# Side-chain replacements in a minibinder against a bacterial cyclase

The target was a bacterial cyclase, or possibly one domain of it: MGYKLYDLTTPFDTKAPIWPHVGDPDIEYPRLTRTAWACGKGAPGYIPVKQAARFHGVLHIGTHIDAPIHGVDRGKTVGQIPLDKCYGTGVILDFRYMKKWHKITAEDFEKATPKIQENDFVVVNTGWHKWWYVKDYIYFNHYPGLVPSGAQWLIDHKVKGIAGTWGALDHPCAHAPLKQLEPWLYDEYKWETGKDPDEEYPVYEPCHTLLLENEITSIENAGGDIDQVTGMRCTMAAFPWRFMDGDGCMVRLVAIVED

The starting binder was an 80-residue miniprotein: MTEELVKQFREKAVDYFLIWLWENRGHFDLSKASEEEIEEFLDEELAKYKFSDDPEEQEKITKEIRKAMYEAILEAVEKS

A model of the two together, with the target as the first chain:
């Protein structure tokens, strides 16, 4: 008995949820042909072949890390992120009580249990991973999302990183221009809340900017087995490839729990 | 009011109902949804919206939207 690993990575294939304007990723397997001279496995002349598929897609797909350069001019690339920003102790917060469009504020982190400590990874379970592969419109447009007071709280308390069960970290309505990307979402918000999203969310993705400027690791599309470890303090790991010119990279997000 | 408004609510009705099921019942399995749940959802959801300052127009638009949403949701439940 030593450690148990929990996979907080959403399943991914080329049909994974993605913003509609980005385009689906693709995977191309080489055409494998057993040659006419091969008789079968173990027979004379048998030559086993191997596949080396090609992947084409945006770097910000599936469970992935954002590098500072994603939103900060001359910021660090993925390969320049220090390893100690990709590993460490932290907490998995139970925010599954939050309804659609909940603003995750400084107060939400202040009240959170387990208590957040300096240098923690903060993993936020909003429950929104349940929509992954179920309803893209709900997944991308209705999640509880971070607002600037929450991002500033993380900065002020020297949090090492944040991961969440969300498609884009920032509250969904902080996407300017909403009318161009998903015009009905703008109308839906006004109909339901009586508020103008351009007035309430005047800055495009402000939490991305705040966290990236402060080099707080940000991981989107967390999920997998997250419900099994929600409420725990444990070790987290999420190492990207050493991608020297990438602005993001898929990671395997893992909770490491002592038996 | 407009045919476009009714069309948009029809197109989104199932998504709104699934969110409501999750938030109020802890699941989003359409095969388990009852007609009483659909009616409850529509009562709560449409009470949020003000489409017109004219009460007669408001009632007319709401009734058209409700019918369109109910039909879309019921069709999805039956196909689930």
């Amino acid at each position: 008995m030593g450690y148990k690993l929990y996979d907080l990575t959403t399943p991914f294939d080329t049909k994974a949820p993605i913003w509609p304007h980005v385009g689906d990723p693709d995977i191309e397997y080489p055409r494998l042909t057993r040659t006419a001279w091969a008789c079968g496995k173990g027979a004379p002349g048998y030559i086993p072949v191997k596949q080396a598929a090609r992947f084409h897609g945006v770097l910000h797909i599936g469970t992935h890390i954002d590098a500072p350069i994603h939103g900060v001019d001359r910021g660090k690339t993925v390969g320049q992120i220090p390893l100690d920003k990709c590993y460490g102790t932290g907490v998995i917060l139970d925010f599954r009580y939050m309804k659609k469009w909940h603003k995750i504020t400084a107060e939400d982190f202040e009240k959170a249990t387990p208590k957040i400590q300096e240098n923690d990874f903060v993993v936020v379970n909003t429950g929104w991973h349940k929509w992954w592969y179920v309803k893209d419109y709900i997944y991308f447009n209705h999640y509880p999302g971070l607002v600037p007071s929450g991002a500033q709280w993380l900065i002020d308390h020297k949090v090492k990183g944040i991961a969440g069960t969300w498609g884009a970290l920032d509250h969904p309505c902080a996407h300017a221009p909403l009318k161009q990307l998903e015009p009905w979402l703008y109308d839906e918000y006004k109909w339901e809340t009586g508020k103008d999203p351009d007035e309430e969310y005047p800055v495009y993705e402000p939490c991305h900017t705040l966290l990236l400027e402060n080099e707080i690791t940000s991981i989107e599309n967390a999920g997998g087995d997250i419900d099994q470890v929600t409420g725990m303090r444990c070790t987290m790991a999420a190492f990207p490839w050493r991608f020297m010119d990438g602005d993001g990279c898929m990671v395997r997000l893992v909770a490491i729990v002592e038996d | 009011m407009t045919e476009e408004l009714v069309k948009q609510f029809r197109e989104k009705a199932v998504d709104y109902f699934l969110i409501w099921l999750w938030e109020n019942r802890g699941h989003f399995d359409l095969s388990k949804a009852s007609e009483e749940e659909i009616e409850e959802f529509l009562d709560e959801e449409l009470a949020k919206y003000k489409f017109s300052d004219d009460p007669e127009e408001q009632e007319k638009i709401t009734k058209e939207i409700r019918k369109a949403m109910y039909e879309a949701i019921l069709e999805a439940v039956e196909k689930s």

The target site offered aromatic surfaces around Trp128, Trp131 and Tyr137 and around Trp184 and Trp191, interspersed with lysines and glutamates. The binder laid its first helix across them, supported by its second helix and by loop residues. All structures and binding outcomes described here were predicted by computer, and none was measured in an assay.

Each design was made from, and compared with, the best one so far, called the template. Residues numbered up to 80 are the binder's, and all higher numbers are the target's.

## 1. Leu5→Ile + Trp22→Phe

In the starting binder, Leu5 lay against target Trp184 and Trp191, while Trp22, farther along the first helix, met Lys130 and Trp131. The pair of replacements was expected to enhance affinity, and this design became the template. Ile5 kept only Trp191, but Phe22 added Trp128 to the old contacts. The smaller ring may have fitted better there, although neither replacement was tested alone.

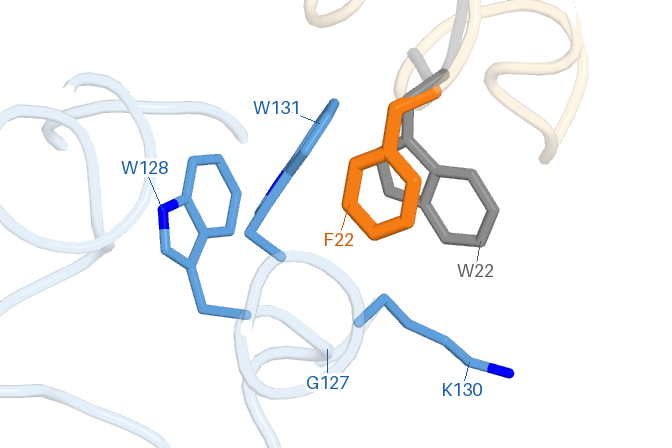
Trp22→Phe is shown with the old side chain gray, the new one orange, and target Gly127, Trp128, Lys130 and Trp131 blue. In every panel, a dashed line is a polar contact in that particular model; the description keeps to bonds found in a majority of the models.

## 2. Phe22→Tyr + Phe28→Ala

Phe22 touched target Trp128, Lys130 and Trp131, and the loop residue Phe28 covered Lys130, Trp131 and Val134. Predicted affinity was essentially unchanged, so the template stayed. Tyr22 contacted only Lys130, now with a hydrogen bond, and Ala28 reached only Trp131. The new polar interaction may have offset the lost nonpolar contact.

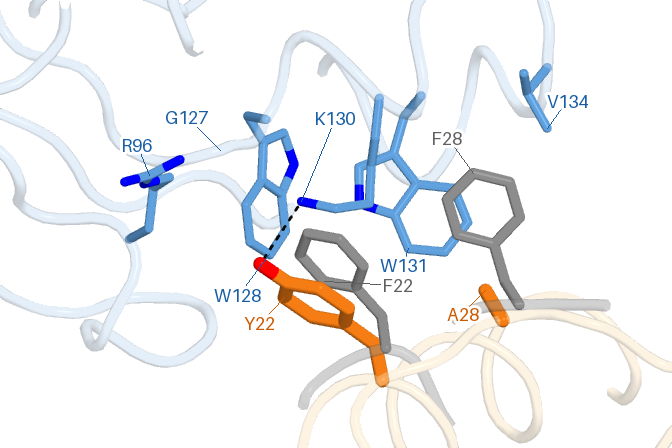
Phe22→Tyr + Phe28→Ala is shown near target Trp128, Lys130, Trp131 and Val134.

## 3. Ile5→Met + Ile19→Phe

Ile5 rested on target Trp191, and Ile19 sat among Lys100, Ile138 and His142. These replacements were expected to reduce affinity greatly and were dropped. Met5 kept Trp191, whereas Phe19 left Lys100 and His142 for Trp128 and Trp131. Binder Phe22 lost Trp128, and Glu23 lost its hold on Lys99 and the Lys100 backbone. A bulky ring at position 19 may have displaced its neighbors.

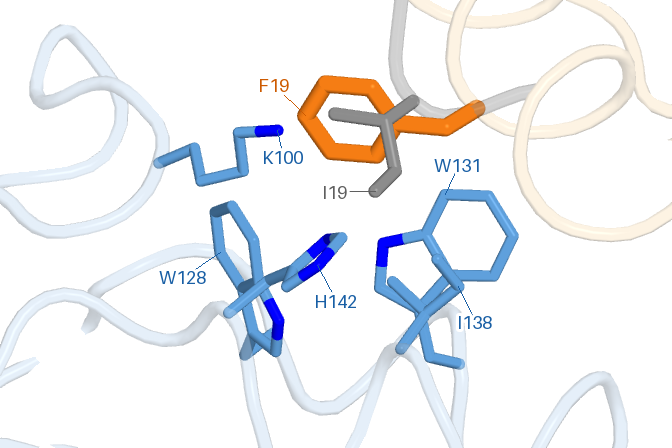
Ile19→Phe is shown among target Lys100, Trp128, Trp131, Ile138 and His142.

## 4. Phe9→Ile + Glu23→Trp

Phe9 contacted target Trp184 and Trp191, while Glu23 lay along Lys99 and hydrogen-bonded to the backbone of Lys100. A large reduction in affinity was predicted, and the template was retained. The variant could not be placed reliably on the target, leaving its contacts unknown. Tryptophan cannot accept a hydrogen bond as glutamate does, which was one possible cause.

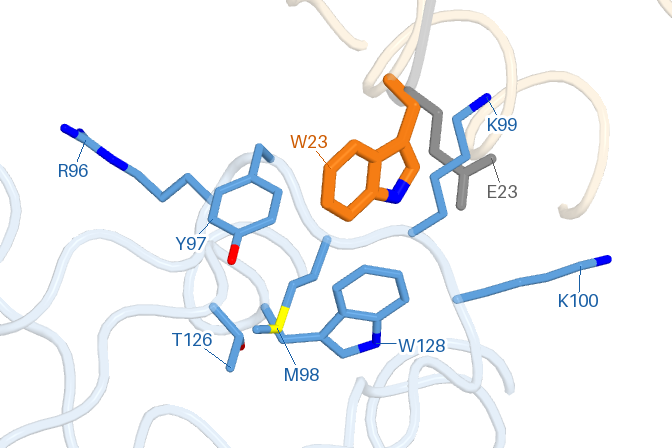
Glu23→Trp is overlaid on the template's pose, near target Arg96, Lys99, Lys100 and Trp128.

## 5. Tyr16→Leu

From the middle of the first helix, Tyr16 hydrogen-bonded to target Trp184 and Glu188 and also leaned against the latter. Leucine was expected to reduce affinity and was not kept. It only grazed Lys100 and Glu188, and binder Phe9 lost contact with Trp184. The position probably needed the reach and hydroxyl group of tyrosine.

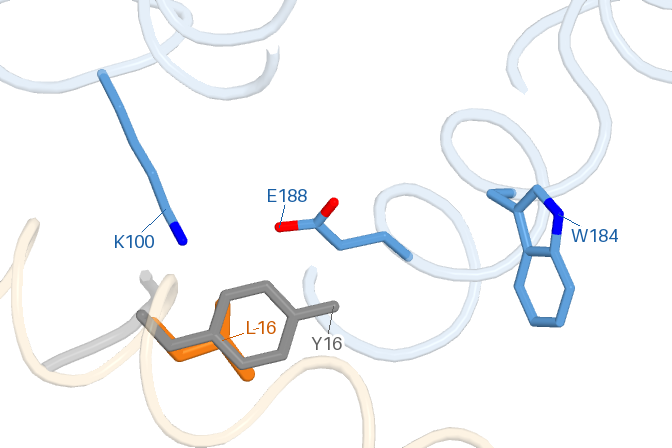
Tyr16→Leu is shown with target Lys100, Trp184 and Glu188.

## 6. Phe9→Ile + Tyr16→Asn

The template's Phe9 met target Trp184 and Trp191, and Tyr16 bonded to Trp184 and Glu188. Expected affinity was reduced, so neither replacement went forward. Ile9 preserved the tryptophan contacts, but Asn16 scarcely reached Lys100, His142 or Glu188. Polarity without length seemed insufficient. Because Ile9 allowed a defined pose here, Trp23 became the likelier source of trouble in design 4.

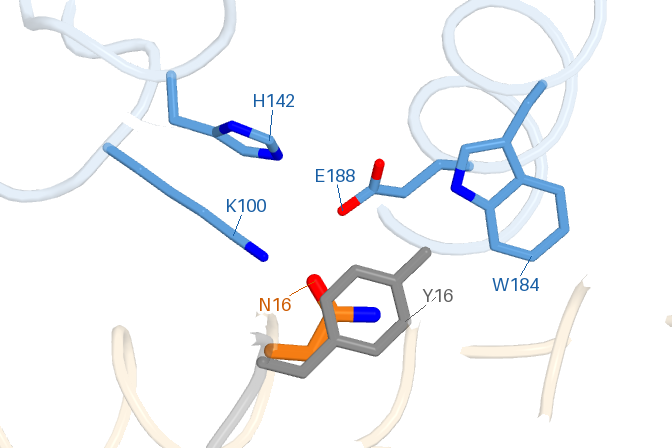
Tyr16→Asn is shown with target Lys100, His142, Trp184 and Glu188.

## 7. Gln8→His + Ile19→Leu

Gln8 lay on target Trp184, and Ile19 touched Lys100, Ile138 and His142. Together the replacements were expected to enhance affinity, and both entered the template. His8 kept Trp184 and added a hydrogen bond to Glu188. Leu19 reached Trp128 and Trp131 without surrendering the earlier contacts, as Phe19 had done.

The surroundings adjusted too. Target Trp184 gained contact with binder Glu4 and Ile5 while losing Phe9 and Lys12, and Tyr16 switched a hydrogen bond from Trp184 to Tyr137. The benefit could have come from histidine's bond, leucine's different branching, or both.

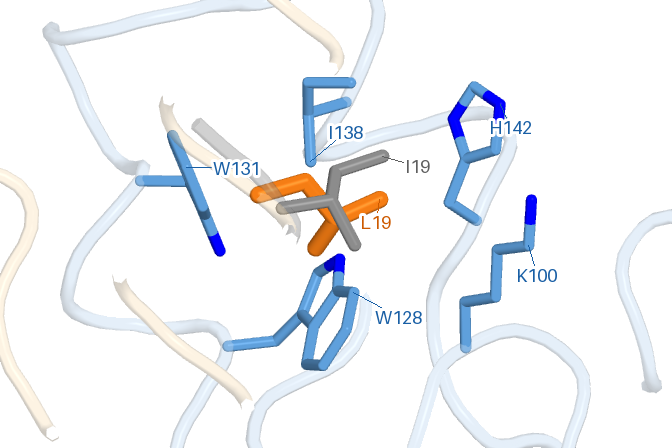
Ile19→Leu is shown among target Lys100, Trp128, Trp131, Ile138 and His142.

## 8. Leu18→Ile + Phe28→Ala

Leu18 and Phe28 both touched target Trp131, with Phe28 also covering Lys130 and Val134. The prediction was a sharp reduction in affinity, and the design was set aside. Both new residues contacted only Trp131, while binder Tyr16 lost Ile138, Leu19 lost His142 and Phe22 lost Gly127. Ala28 had been tolerated in design 2, so isoleucine, which branches close to the backbone, may have disturbed the helix. Alternatively, Ala28 may have cost more without Tyr22.

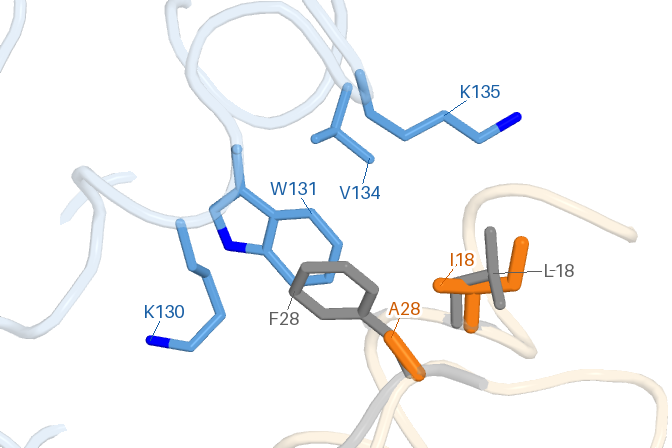
Leu18→Ile + Phe28→Ala is shown beside target Lys130, Trp131, Val134 and Lys135.

## 9. Tyr16→Ile + Phe51→His

Tyr16 now hydrogen-bonded to target Tyr137 and Glu188 and touched Ile138, while the loop residue Phe51 rested on Trp191. This combination was expected to reduce affinity, leaving the template in place. His51 still met Trp191, but Ile16 only brushed Ile138 and Glu188. Binder Phe22 also lost Gly127 and Trp128, and Tyr49 lost Glu192. Removing the tyrosine was again a plausible cause, though His51 may have contributed.

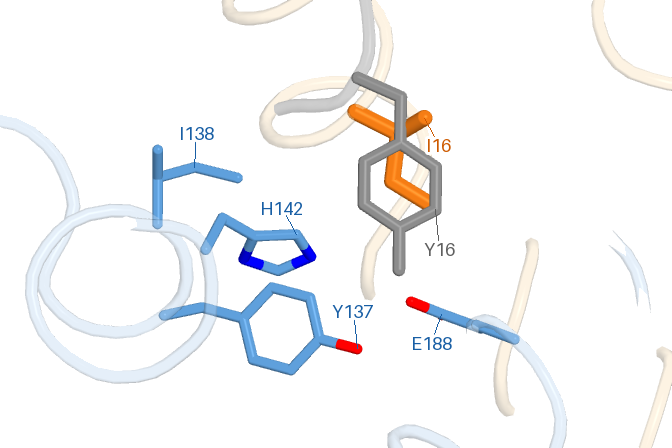
Tyr16→Ile is shown with target Tyr137, Ile138, His142 and Glu188.

## 10. Tyr49→Trp + Lys50→Trp

In the loop after the second helix, Tyr49 contacted target Trp191 and Glu192, and Lys50 shared a backbone-to-backbone hydrogen bond with Trp191. The tryptophans were predicted to reduce affinity and were discarded. The backbone bond survived, and Trp49 hydrogen-bonded to Glu192 but left Trp191. Binder Tyr16 lost its bond to Tyr137 and its contact with Ile138, suggesting that extra bulk in the loop shifted the wider interface.

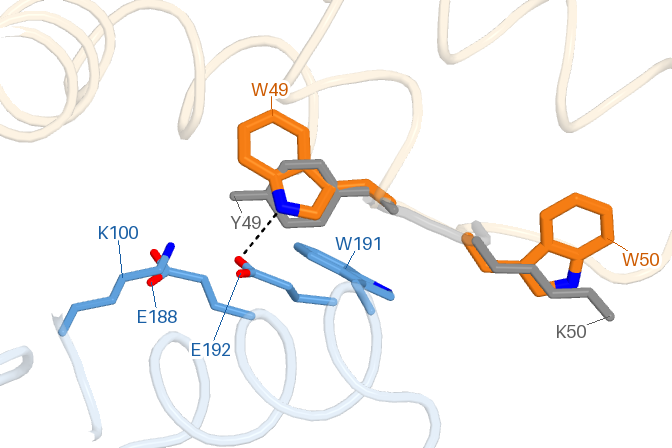
Tyr49→Trp + Lys50→Trp is shown near target Lys100, Glu188, Trp191 and Glu192.

## 11. His8→Ile + Phe22→Ile

His8 touched target Trp184 and bonded to Glu188, while Phe22 nestled against Gly127, Trp128, Lys130 and Trp131. Expected affinity was greatly reduced, and the template stood. No dependable bound arrangement emerged. Isoleucine offers neither a flat ring nor a side-chain hydrogen bond, so either replacement could have been responsible.

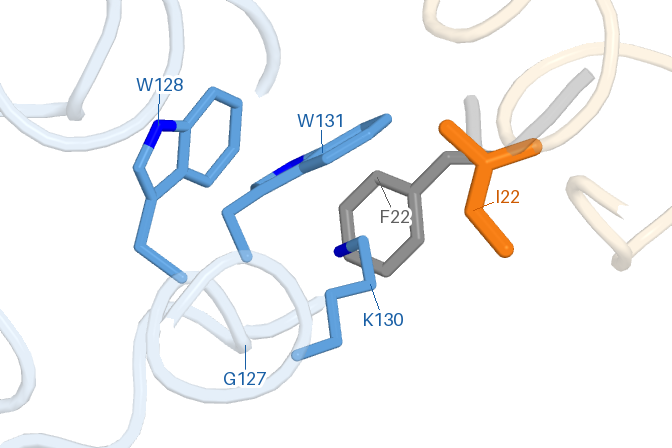
Phe22→Ile is shown with target Gly127, Trp128, Lys130 and Trp131.

## 12. Ile5→His

Near the start of the first helix, Ile5 spanned target Trp184 and Trp191. Histidine here was expected to reduce affinity, so isoleucine remained. His5 touched only Trp184. Binder His8 also lost its bond to Glu188, Tyr16 its contact with Ile138, and Glu45 a salt bridge to Lys100. A compact nonpolar side chain probably suited these tryptophans better than a polar ring.

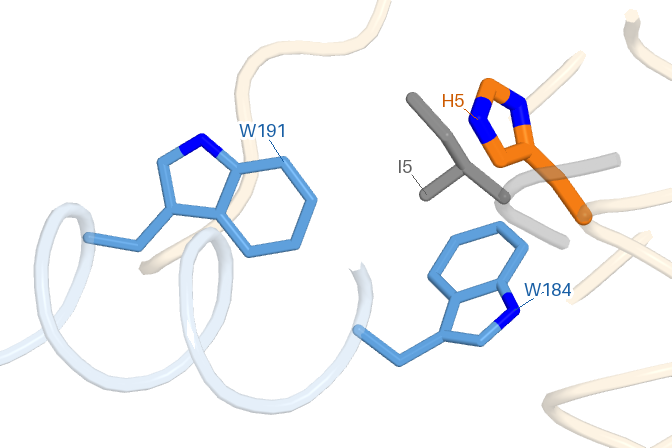
Ile5→His is shown beside target Trp184 and Trp191.

## 13. Lys48→Tyr

Lys48, on the second helix, lay against target Glu192 but also near the like charge of Lys100. Reduced affinity was predicted for the replacement, which was not adopted. Tyr48 made only glancing contact with Trp191 and Glu192. Losing a flexible, positive side chain beside the glutamate apparently outweighed any relief from repulsion.

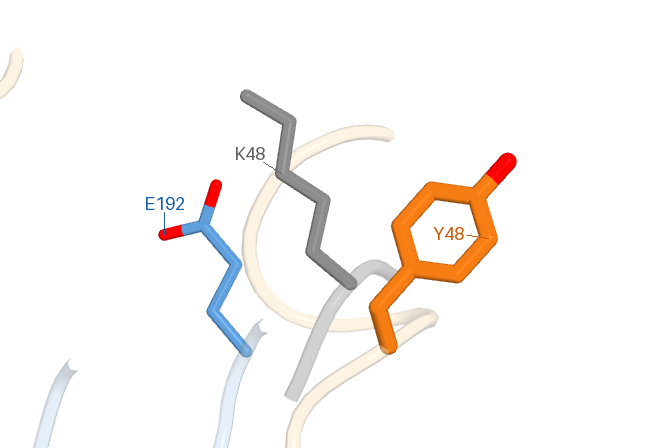
Lys48→Tyr is shown beside target Glu192.

## 14. Leu18→Glu

Leu18, on the first helix, contacted only target Trp131. Glutamate was expected to enhance affinity and joined the template. Glu18 preserved the tryptophan contact and formed a salt bridge with Lys135, while binder Glu45 lost both its bridge to Lys100 and its unfavorable proximity to Glu192. Glutamate probably suited this spot because its methylene groups could lie against the ring while its carboxylate paired with the lysine.

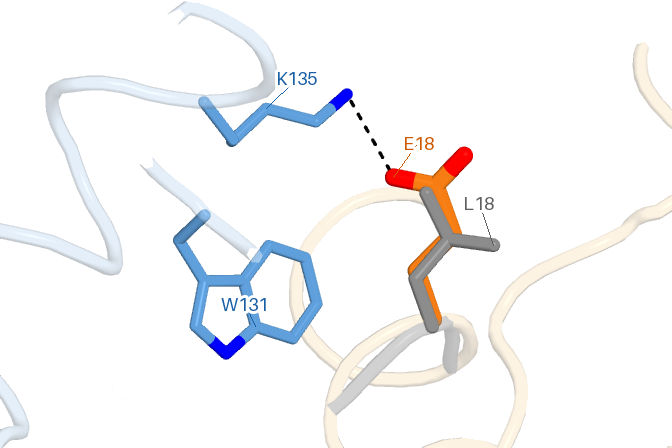
Leu18→Glu is shown with target Trp131 and Lys135.

## 15. Lys12→Leu + Leu19→Lys

Lys12 lay along target Tyr137, and Leu19 was surrounded by Lys100, Trp128, Trp131, Ile138 and His142. The exchange was expected to reduce affinity severely and was rejected. The modelled complex was too uncertain to supply contacts. Placing a positive charge in a largely nonpolar pocket beside Lys100 was a likely penalty, although the effect of Leu12 was not separated.

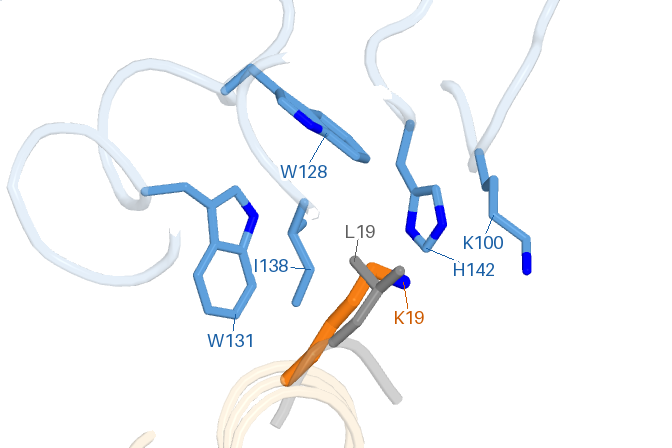
Leu19→Lys is shown among target Lys100, Trp128, Trp131, Ile138 and His142.

## 16. Ile5→Lys + Phe22→Asp

Ile5 met target Trp184 and Trp191, and Phe22 covered Gly127, Trp128, Lys130 and Trp131. A steep reduction in affinity was expected, so the template was unchanged. Lys5 kept only Trp191. Asp22 gained a salt bridge to Lys130 but lost Gly127 and Trp128, and the hydrogen bonds from binder His8 to Glu188 and Tyr16 to Tyr137 disappeared. Unlike in design 14, the new charge pair came with a loss of packing, for which it seemingly could not compensate.

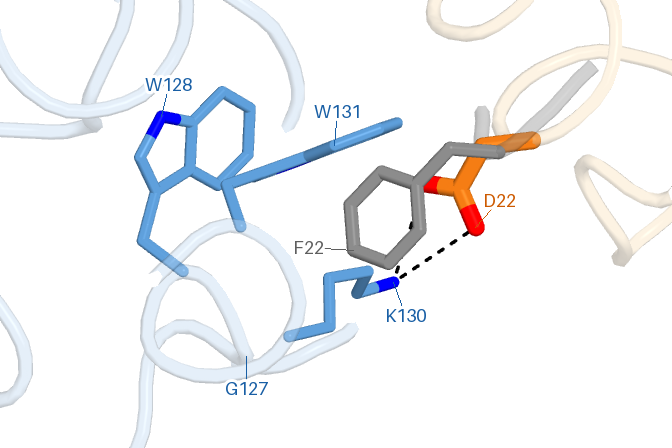
Phe22→Asp is shown with target Gly127, Trp128, Lys130 and Trp131.

## 17. Lys12→Arg + Tyr16→Met

Lys12 touched target Tyr137, while Tyr16 bonded to Tyr137 and Glu188 and contacted Ile138 and His142. The pair was predicted to reduce affinity and was not carried forward. Arg12 still met Tyr137, but Met16 retained only a contact with Glu188. Binder Phe9 also lost Glu188, and Asp15 lost Ile138. As with the other replacements at position 16, the missing ring and hydroxyl offered the simplest explanation.

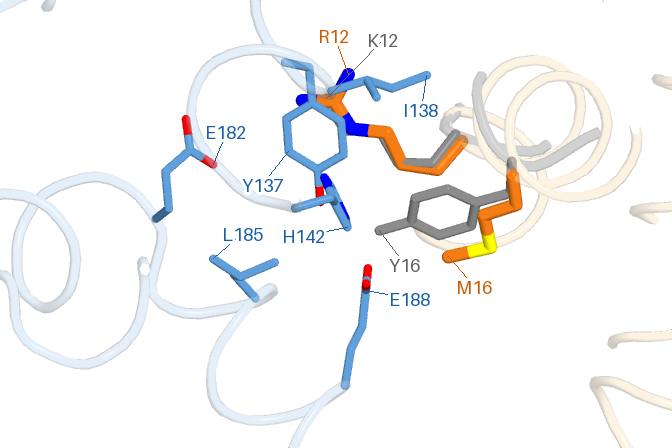
Lys12→Arg + Tyr16→Met is shown near target Tyr137, Ile138, His142 and Glu188.

## 18. His8→Tyr + Lys50→Thr

His8 rested on target Trp184 and bonded to Glu188, and the backbone of Lys50 bonded to that of Trp191. These replacements were expected to reduce affinity greatly, and neither was kept. The binder's position could not be established, so contacts did not explain the result. Tyrosine may have been too long for position 8, or threonine may have altered the loop.

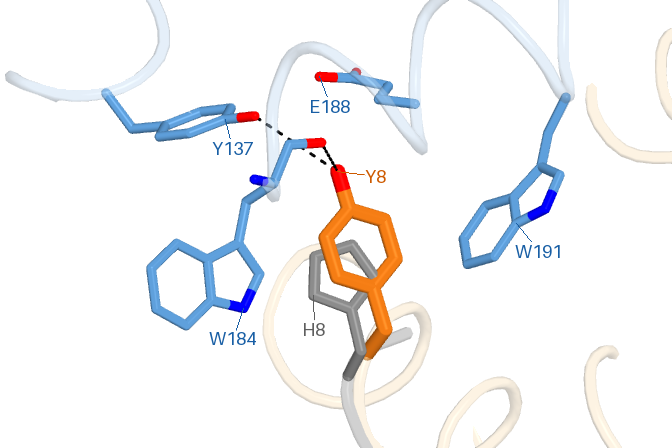
His8→Tyr is shown with target Tyr137, Trp184, Glu188 and Trp191.

## What the predictions favored

Design 14 was the best overall: MTEEIVKHFREKAVDYFELWLFENRGHFDLSKASEEEIEEFLDEELAKYKFSDDPEEQEKITKEIRKAMYEAILEAVEKS

It carried Leu5→Ile + Gln8→His + Leu18→Glu + Ile19→Leu + Trp22→Phe. Together these were expected to enhance affinity greatly over the starting binder, and the interface was modelled with confidence. Only Glu18 had been introduced on its own.

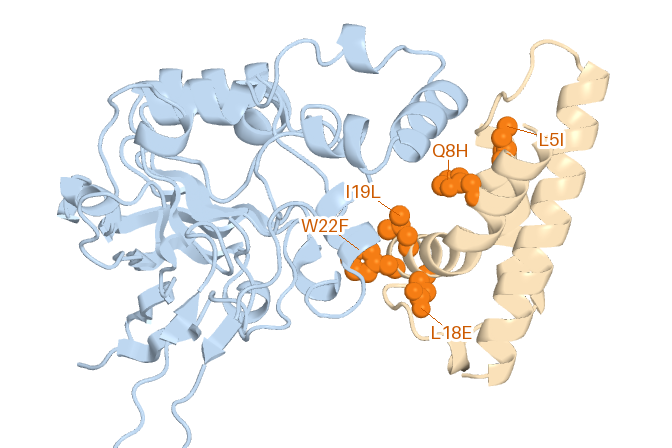
The whole complex is shown with the target pale blue, the binder pale orange, and side chains that differ from the start as orange spheres.

The predictions favored a first helix that matched the target's aromatic surfaces closely. That meant a compact nonpolar residue at binder position 5 against Trp184 and Trp191, leucine at 19 among Trp128, Trp131 and Ile138, and phenylalanine at 22 beside Trp128 and Lys130. In the loops, Phe28 covered target Trp131, while Tyr49 and Phe51 covered Trp191.

The favored polar residues combined packing with a specific bond. Binder His8 paired with target Glu188, Tyr16 with Tyr137 and Glu188, Asp15 and Glu18 with Lys135, Glu23 with the Lys100 backbone, and Lys48 with Glu192.

Replacing Tyr16 was the clearest thing to avoid, since every design that did so had lower predicted affinity. Histidine at 5 and tyrosine at 48 were also disfavored. Paired replacements argued, less directly, against added bulk at 8, 19, 23, 49 and 50, charge at 19, and loss of the ring at 22. Overall, the predictions favored new hydrogen bonds and salt bridges when the residues making them also preserved their packing.